Biochemist: The target is a peptidase M15C domain-containing protein from Prevotellaceae, and the design is a 94-residue helical minibinder.

Target sequence: MKQLLTTFVLWLCCTLGAQSQIFTSTAIPDSVWQTMQGKTWHDNPYIKRSDLRYLRISHVDLEGRTHVGEMICNKLIADKLLTIFRELYKAHYPIQQMRLPDVYDADDERQMRANNTSCFCYRNISGSKNLSKHARGLAVDINTLYNPYVRYSKKDGSQIVEPATAKKYVNRAADFPYKITRNDLCYKLFTKYGFSWGGAWKNKKDYQHFEFIGR

Starting binder: SERIRRELRRYFREMARVYLRAQRAGPGGAAIIRAAAAELARELDELFRDRPPTGSVPGYKQEYLRRIAKRAARSGSSEDLLQVIAALLEIATL

Modelled complex:
């Protein structure tokens, strides 16, 4: 009885673990490329279509359901990202959604309010004329609602929180779920593969942000 | 930590028995699953109340387990309960 129950349930668990999962990298399909025009993609001298890859990635959402997400990234990090997200998936690390920012018309505030996870978007850093690392497909934002970008106005020193709805998640000493910290699996995996974490910056904190600093 | 793992193993055995009872009950099985998963969700809230930051069970795994138990409590689905059982076993053996 005891041995049979244990064996039966272990067999069921192995069967569930063998269910389909997707971690693929391809050239950007024409249909996806067309949706990117004038949203995340703008003609520029820094990056070409052929420098980018289209990823399909299995992930577990905040309710424990499995989805296949989409991400565009630089070809230099495509295999690293597939390895990282495969390990996150195996661990049941919650990722709310992984949608191309084009579904939000490349509006950063909208996608961050939705708690999106994404990579490529040709744009400047918020509040700056400097090109974002996302514009080269070399930065990834994770669970953006719970891991805000926090900076201070040069004009009057006031705190700026992105997304604006994430003010309650700015205090990282507070106890809340989905918080990226130095002890978090997400931090450990991304830093292992040559990414730097924006939560470690001195004068501004981007808790969602990992940018590739290796070769 | 060892106390938490011992409780998770107990929950695993209980939910495995619930699964078998529900399969034998046929159409009535969903109500059995909903009731048992709802009780488990309450027990998990108590077990993880202090949210230990290190050691035994990472916070994201605690939240995963809480969320899937609540989903099984809403659906009464055998498939949802199997996901709970698999997670209980996995986390108990960390």
């Amino acid at each position: 009885m005891k041995q049979l129950l244990t064996t039966f349930v272990l067999w069921l668990c192995c069967t569930l673990g063998a269910q389909s999962q997707i971690f693929t990298s391809t050239a950007i399909p024409d249909s996806v490329w067309q949706t990117m025009q004038g949203k995340t993609w703008h003609d520029n001298p820094y990056i070409k279509r052929s420098d980018l890859r289209y990823l399909r990635i299995s992930h577990v959402d905040l309710e424990g359901r499995t989805h296949v997400g989409e991400m565009i990234c630089n070809k230099l990090i495509a295999d690293k990202l597939l390895t990282i997200f495969r390990e996150l998936y195996k661990a049941h690390y919650p990722i709310q959604q992984m949608r191309l920012p084009d579904v939000y018309d490349a509006d950063d505030e909208r996608q961050m309010r939705a708690n999106n996870t994404s990579c490529f978007c040709y744009r400047n850093i918020s509040g700056s004329k400097n090109l974002s690392k996302h514009a080269r497909g070399l930065a990834v934002d994770i669970n953006t609602l719970y891991n805000p970008y926090v900076r201070y106005s040069k004009k009057d020193g006031s705190q700026i929180v992105e997304p604006a709805t994430a003010k309650k998640y700015v205090n990282r000493a507070a106890d809340f779920p989905y918080k990226i910290t130095r002890n978090d699996l997400c931090y450990k995996l991304f830093t292992k593969y040559g990414f730097s974490w924006g939560g470690a910056w001195k004068n501004k904190k981007d808790y969602q942000h990992f940018e590739f600093i290796g070769r | 930590s060892e106390r938490i793992r011992r409780e998770l193993r107990r929950y695993f055995r209980e939910m495995a028995r619930v699964y078998l009872r529900a399969q034998r009950a046929g159409p009535g099985g969903a109500a059995i699953i909903r009731a048992a998963a709802a009780e488990l969700a309450r027990e998990l809230d108590e077990l993880f109340r202090d949210r230990p930051p290190t050691g035994s069970v990472p916070g994201y795994k605690q939240e995963y387990l809480r969320r899937i138990a609540k989903r099984a409590a809403r659906s009464g689905s055998s498939e949802d309960l199997l996901q709970v059982i698999a997670a209980l076993l996995e986390i108990a053996t960390l």

What is the site like?

Structural biologist: It combines a hydrophobic helix near the target's N-terminus with target residues L62 to R65, A91 to P94, and the surface around D175 and L185. All structures and binding outcomes here are computed, not measured. Residues belong to the binder unless I assign them to the target.

Biochemist: Up, down or flat: how do F12I, R51D and L89W together affect binding?

Structural biologist: Sharply down, by prediction. In helix 1, I12 touches target V9 as F12 did, and in helix 4, W89 reaches target V9 and C13, which L89 did not. But loop residue R51 loses its salt bridge to target D175, and helix 3 sheds contacts too. Placing an acid near another acid may outweigh the added hydrophobic contact.

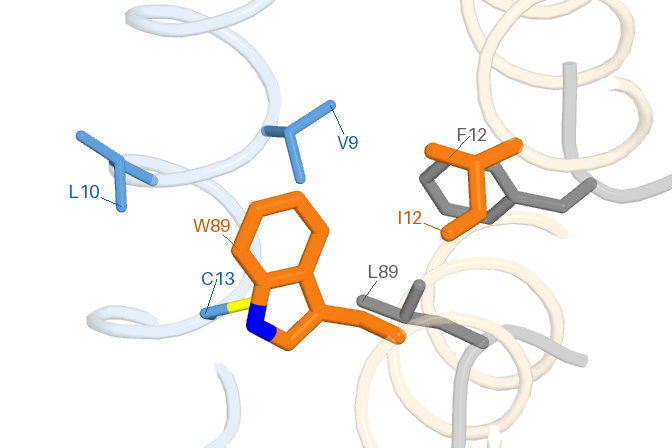
L89W and F12I near target V9, L10 and C13, with old side chains gray, new ones orange and target residues blue. Only one of the repeated predictions is pictured each time, with dashes for its possible hydrogen bonds; the description keeps to bonds found in a majority of the models.

Biochemist: Do Y19F, Y60F and T93N strengthen the starting binder's hold?

Structural biologist: Yes, predicted binding strengthens greatly, making this the incumbent, the design we build on. Position 19 still meets target F8, and 93 stays out of contact. In helix 3, F60 keeps target Y93 and P94, while V57 takes over target A91 and L185, and G55 gains a backbone hydrogen bond to that leucine. Removing the hydroxyl at 60 may let the neighbouring loop settle, though no substitution is tested alone.

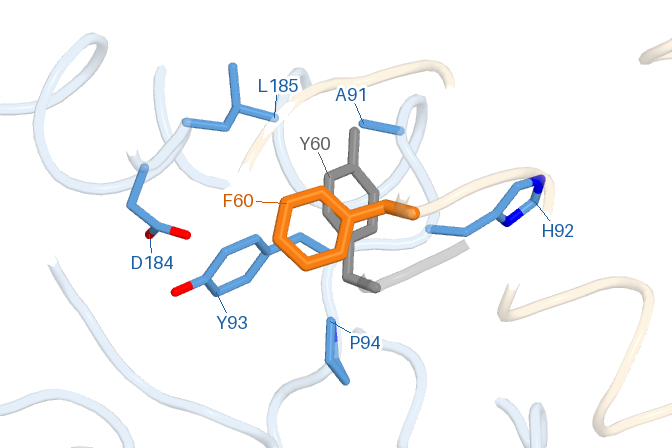
Y60F among target A91 to P94, D184 and L185.

Biochemist: Would adding E2Y and E43R give a stronger or a weaker candidate?

Structural biologist: Neither; it is predicted to be equivalent, so the incumbent stays. These positions, in helices 1 and 2, have no stable target partner before or after, which probably explains the tolerance.

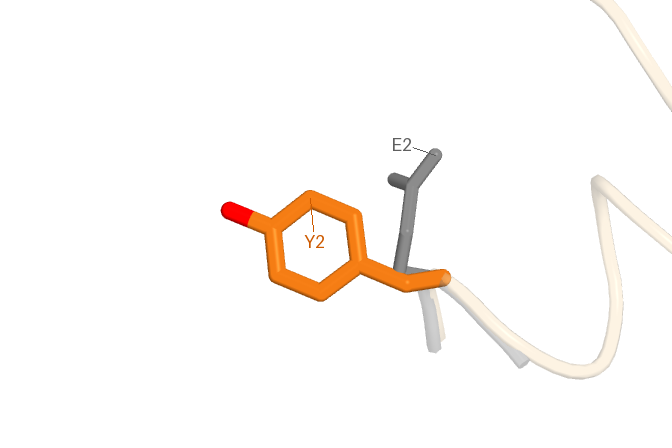
E2Y, with no target residue near enough to draw.

Biochemist: I'm tempted to drop A16R with Y64H from the panel. Would I miss a better binder?

Structural biologist: No, drop it; modelled binding declines steeply. A16 in helix 1 rests against target F8, whereas arginine finds no partner. In helix 3, H64 keeps target G64 and H92 but loses the tyrosine's contact with target V60. Either the new charge or the smaller ring could cost hydrophobic packing.

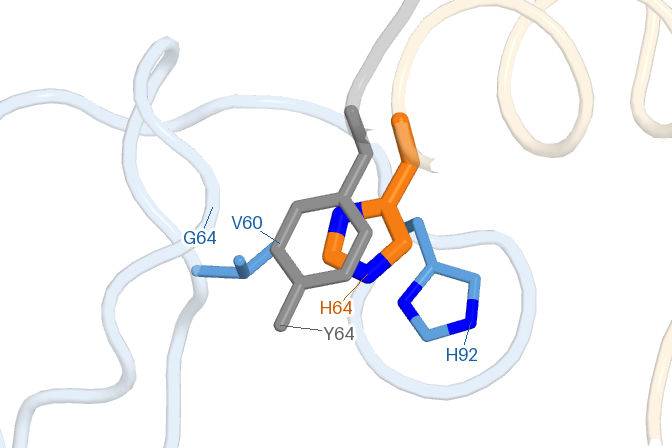
Y64H beside target V60, G64 and H92.

Biochemist: Do I91L and L94D enhance binding?

Structural biologist: Yes, predicted binding improves, and both join the incumbent. Neither C-terminal position engages the target before or after. Elsewhere, F12 gains target T6, and R17 approaches target K2, an unpromising pairing of positive charges. The contacts don't readily explain the gain.

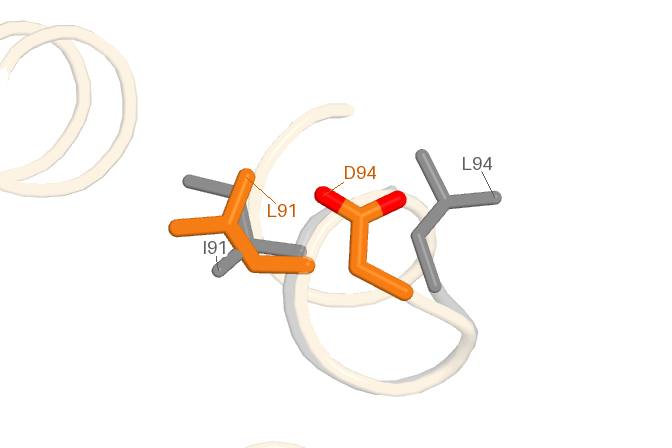
I91L and L94D, with no target residue in drawing range.

Biochemist: If a variant with Y64L, R67P and R71M were made, would it lose grip?

Structural biologist: Yes, its expected grip loosens greatly, and no reliable bound arrangement emerges. All three sit in helix 3. In the incumbent, Y64 meets target G64 and H92, R67 lies against target L62, and R71 hydrogen-bonds to the backbone of target E63. Methionine cannot replace that bond, and proline may distort the helix.

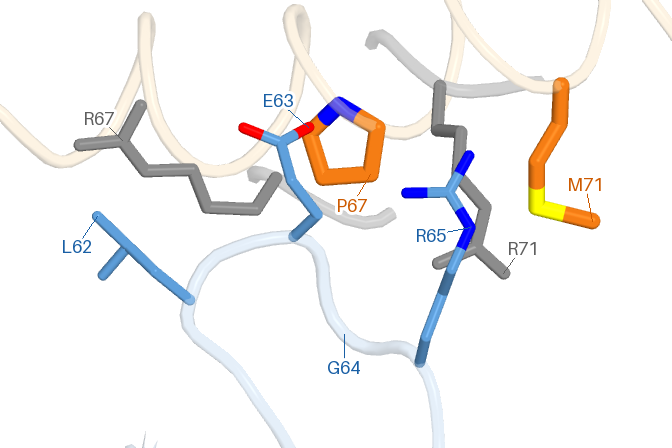
R71M and R67P laid onto the earlier design's pose, beside target L62 to R65.

Biochemist: Up, down or flat for R67P with L89A?

Structural biologist: Far down in the prediction, with the binder's placement again uncertain. Proline lacks the backbone NH that a helix uses for hydrogen bonding, so the damage may extend beyond R67's contact with target L62. But L89 touches target L10 in the incumbent, and shortening it could also matter.

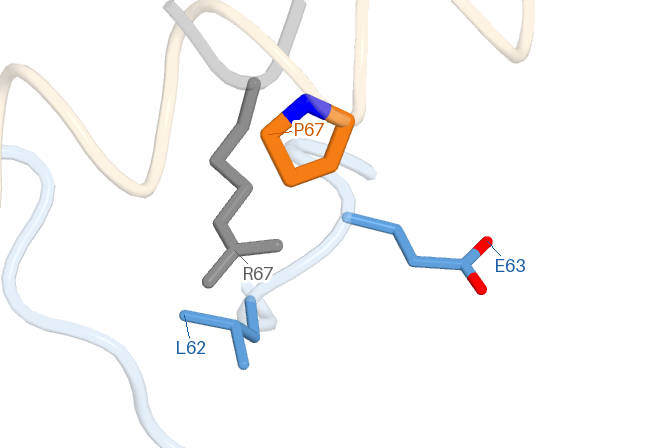
R67P near target L62 and E63.

Biochemist: Do L20R, F60H and L89A strengthen the hold?

Structural biologist: No, computed binding gets much weaker, and the binder shifts. L20's contact from helix 1 to target L5 disappears, H60 keeps target Y93 but loses P94, and A89 only grazes target V9 where leucine met L10. Each substitution makes a hydrophobic contact residue more polar or smaller, a plausible shared cause.

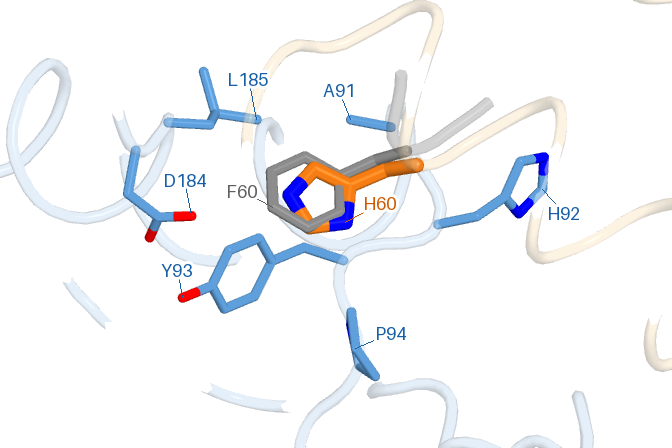
F60H among target A91 to P94, D184 and L185.

Biochemist: Would F60Y, I68L and I85L make a stronger or a weaker candidate?

Structural biologist: Much weaker, the prediction suggests. Y60 retains target Y93 and P94 and even adds a hydrogen bond to target D184. However, the leucines only skim what the isoleucines nestled against: target G64 for position 68 in helix 3, and target V9 and C13 for 85 in helix 4. Side-chain branching may matter, and the new bond may not repay stripping water from its partners.

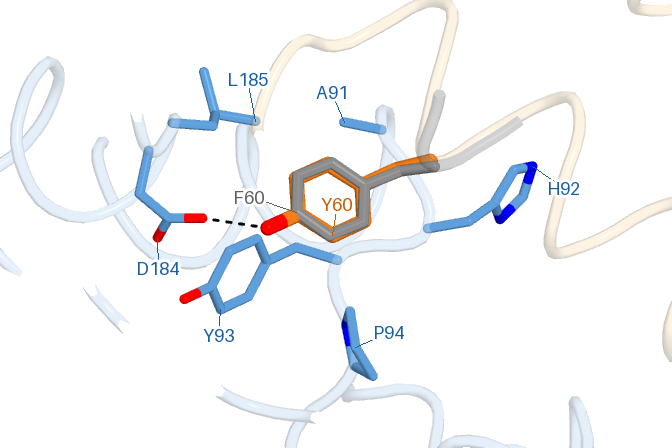
F60Y with target Y93, P94, D184 and their neighbours.

Biochemist: Would skipping the variant with L20F, R51M and R67P mean missing a better binder?

Structural biologist: No, predicted binding falls heavily, leaving no trustworthy complex to inspect. In the incumbent, L20 meets target L5, R51 only brushes target D175, and R67 meets target L62. Every variant with proline at 67 has fared this way, which suggests helix disruption, although it always has company.

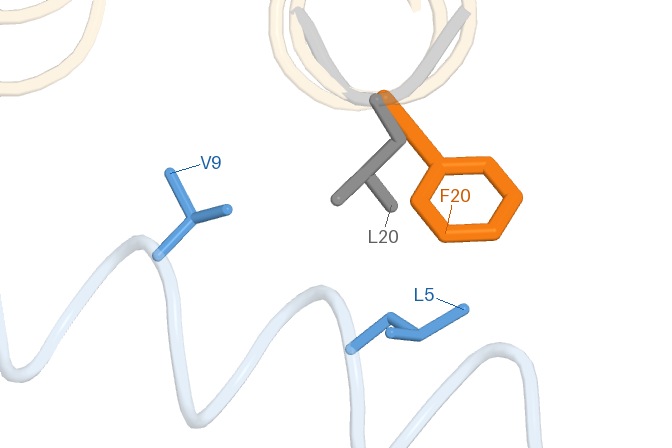
L20F laid onto the earlier design's pose, near target L5 and V9.

Biochemist: Does the combination of G28D, F60Y and I68L enhance binding?

Structural biologist: No, it greatly reduces modelled binding. Position 28 in helix 2 stays out of contact, L68 keeps target G64 this time, and Y60 again bonds to target D184. Meanwhile, Q83 loses its hydrogen bond to the backbone of target G64, and F12 leaves target T6. The substitutions may disturb the fit at a distance.

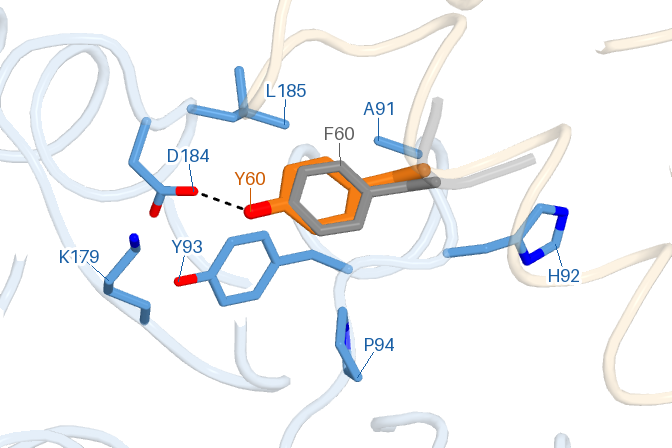
F60Y amid target A91 to P94, K179, D184 and L185.

Biochemist: Would the binder lose grip with R67K and R71Y?

Structural biologist: Yes, its predicted grip loosens severely, and it cannot be placed with confidence. Lysine keeps the charge at 67 but changes the shape offered to target L62. Tyrosine replaces an arginine that lies along target R65 and bonds to target E63's backbone. Arginine's reach and flat, hydrogen-bonding tip may be needed at one or both positions.

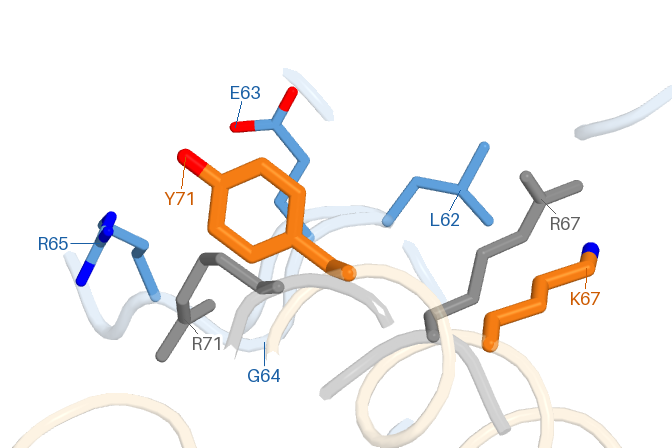
R71Y and R67K beside target L62 to R65.

Biochemist: Is binding up, down or flat with F60N and A86V?

Structural biologist: Well down, as computed. N60 touches target Y93 but misses P94, as histidine did, suggesting that this patch prefers a larger nonpolar ring. In helix 4, A86 sits against target C13, while the bulkier valine meets target L12 instead, so crowding could contribute.

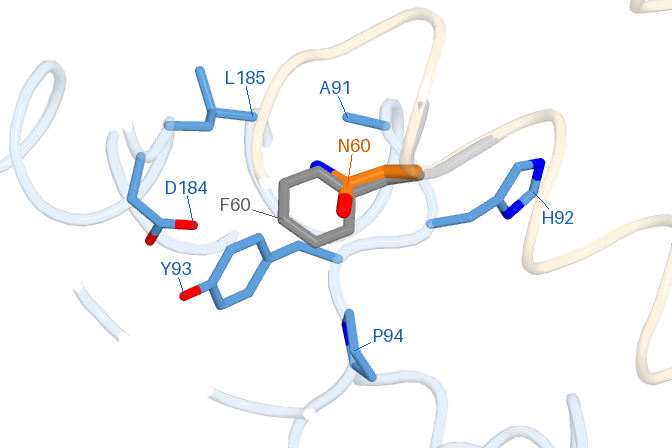
F60N among target A91 to P94, D184 and L185.

Biochemist: Do G55I and Y64N strengthen the hold on the target?

Structural biologist: No, expected binding is far weaker, with no dependable binding geometry. G55 supplies the loop's backbone bond to target L185, and a branched residue may resist the necessary conformation. Asparagine also removes the ring that lies against target G64 and H92. This round cannot separate those effects.

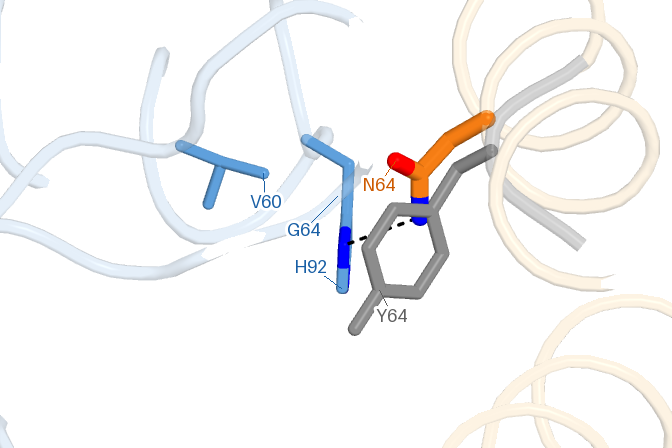
Y64N beside target V60, G64 and H92.

Biochemist: Is a variant with R71A, R74M and E90K a stronger or a weaker candidate?

Structural biologist: Far weaker, by prediction, and its position on the target is unresolved. In the incumbent, helix 3 holds target E63 through R71's bond to its backbone and R74's salt bridge to its side chain, while E90 in helix 4 hydrogen-bonds to target H92. Removing both arginines and reversing the charge at 90 probably dismantles this polar network.

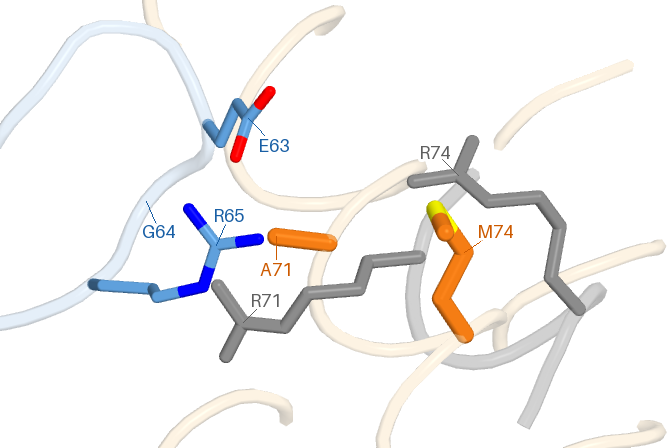
R71A and R74M near target E63, G64 and R65.

Biochemist: Suppose I leave out the variant with S1D, F19Y and Q23R. Do I miss a better binder?

Structural biologist: No, it is predicted to bind about the same, so the incumbent stands. Positions 1 and 23 make no lasting contact either way. Y19 touches target L12, where the incumbent's F19 has no partner, but L82 loses target L16 and F12 trades target T6 for V9. These changes may cancel.

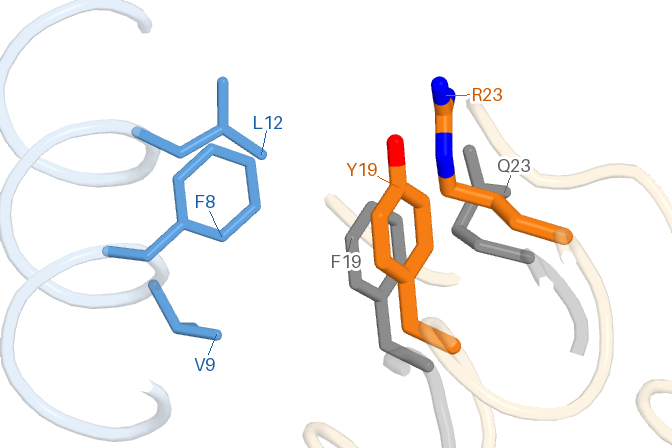
F19Y and Q23R with target F8, V9 and L12.

Biochemist: Do S1Q, T54N and F60Y enhance binding?

Structural biologist: No, they sharply reduce predicted binding. Position 1 remains free, and loop position 54 still only brushes target N183. Y60 adds target A91 and L185 to its contacts, while V57 loses both and G55 loses its backbone bond. This reverses the rearrangement of the second round. Tyrosine may compete with the loop here, though it sits differently in the other F60Y variants, and T54N could contribute.

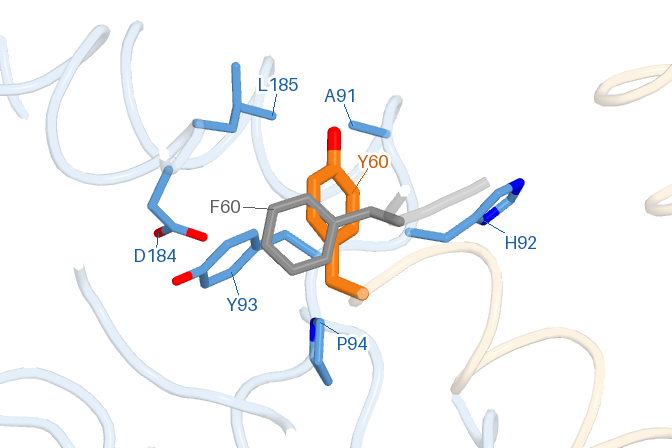
F60Y beside target A91, Y93, P94 and L185.

Biochemist: Which design comes out best overall?

Structural biologist: The one carrying Y19F, Y60F, I91L, T93N and L94D. Its interface is confidently modelled, and its predicted binding is far better than the starting binder's.

Final binder: SERIRRELRRYFREMARVFLRAQRAGPGGAAIIRAAAAELARELDELFRDRPPTGSVPGFKQEYLRRIAKRAARSGSSEDLLQVIAALLELAND

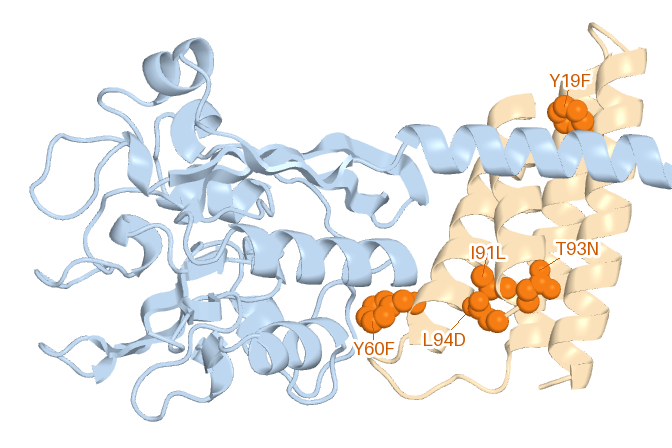
The final complex, with the target pale blue, the binder pale orange and side chains that differ from the start as orange spheres.

Biochemist: So what does this target want from a binder?

Structural biologist: The substitutions come in groups, so individual preferences are inferences. The predictions favor phenylalanine at 60 against target Y93 and P94, with a compact hydrophobic V57 and a flexible G55 beside target L185. They favor a large aromatic ring at 64, arginines at 67, 71 and 74 along target L62 to R65, and hydrogen-bonding Q83 and E90 for target G64 and H92. The target's N-terminal helix suits nonpolar F12, L20, L82, I85 and L89, with a small A86.

They argue against proline within helix 3, tyrosine or smaller polar residues at 60, shrinking 64, swapping isoleucine for leucine at 68, and putting charges against the hydrophobic helix. Positions 1, 2, 19, 23 and 43 appear tolerant. An added hydrogen bond or a bigger side chain is no assurance of better predicted binding when contacts elsewhere are lost.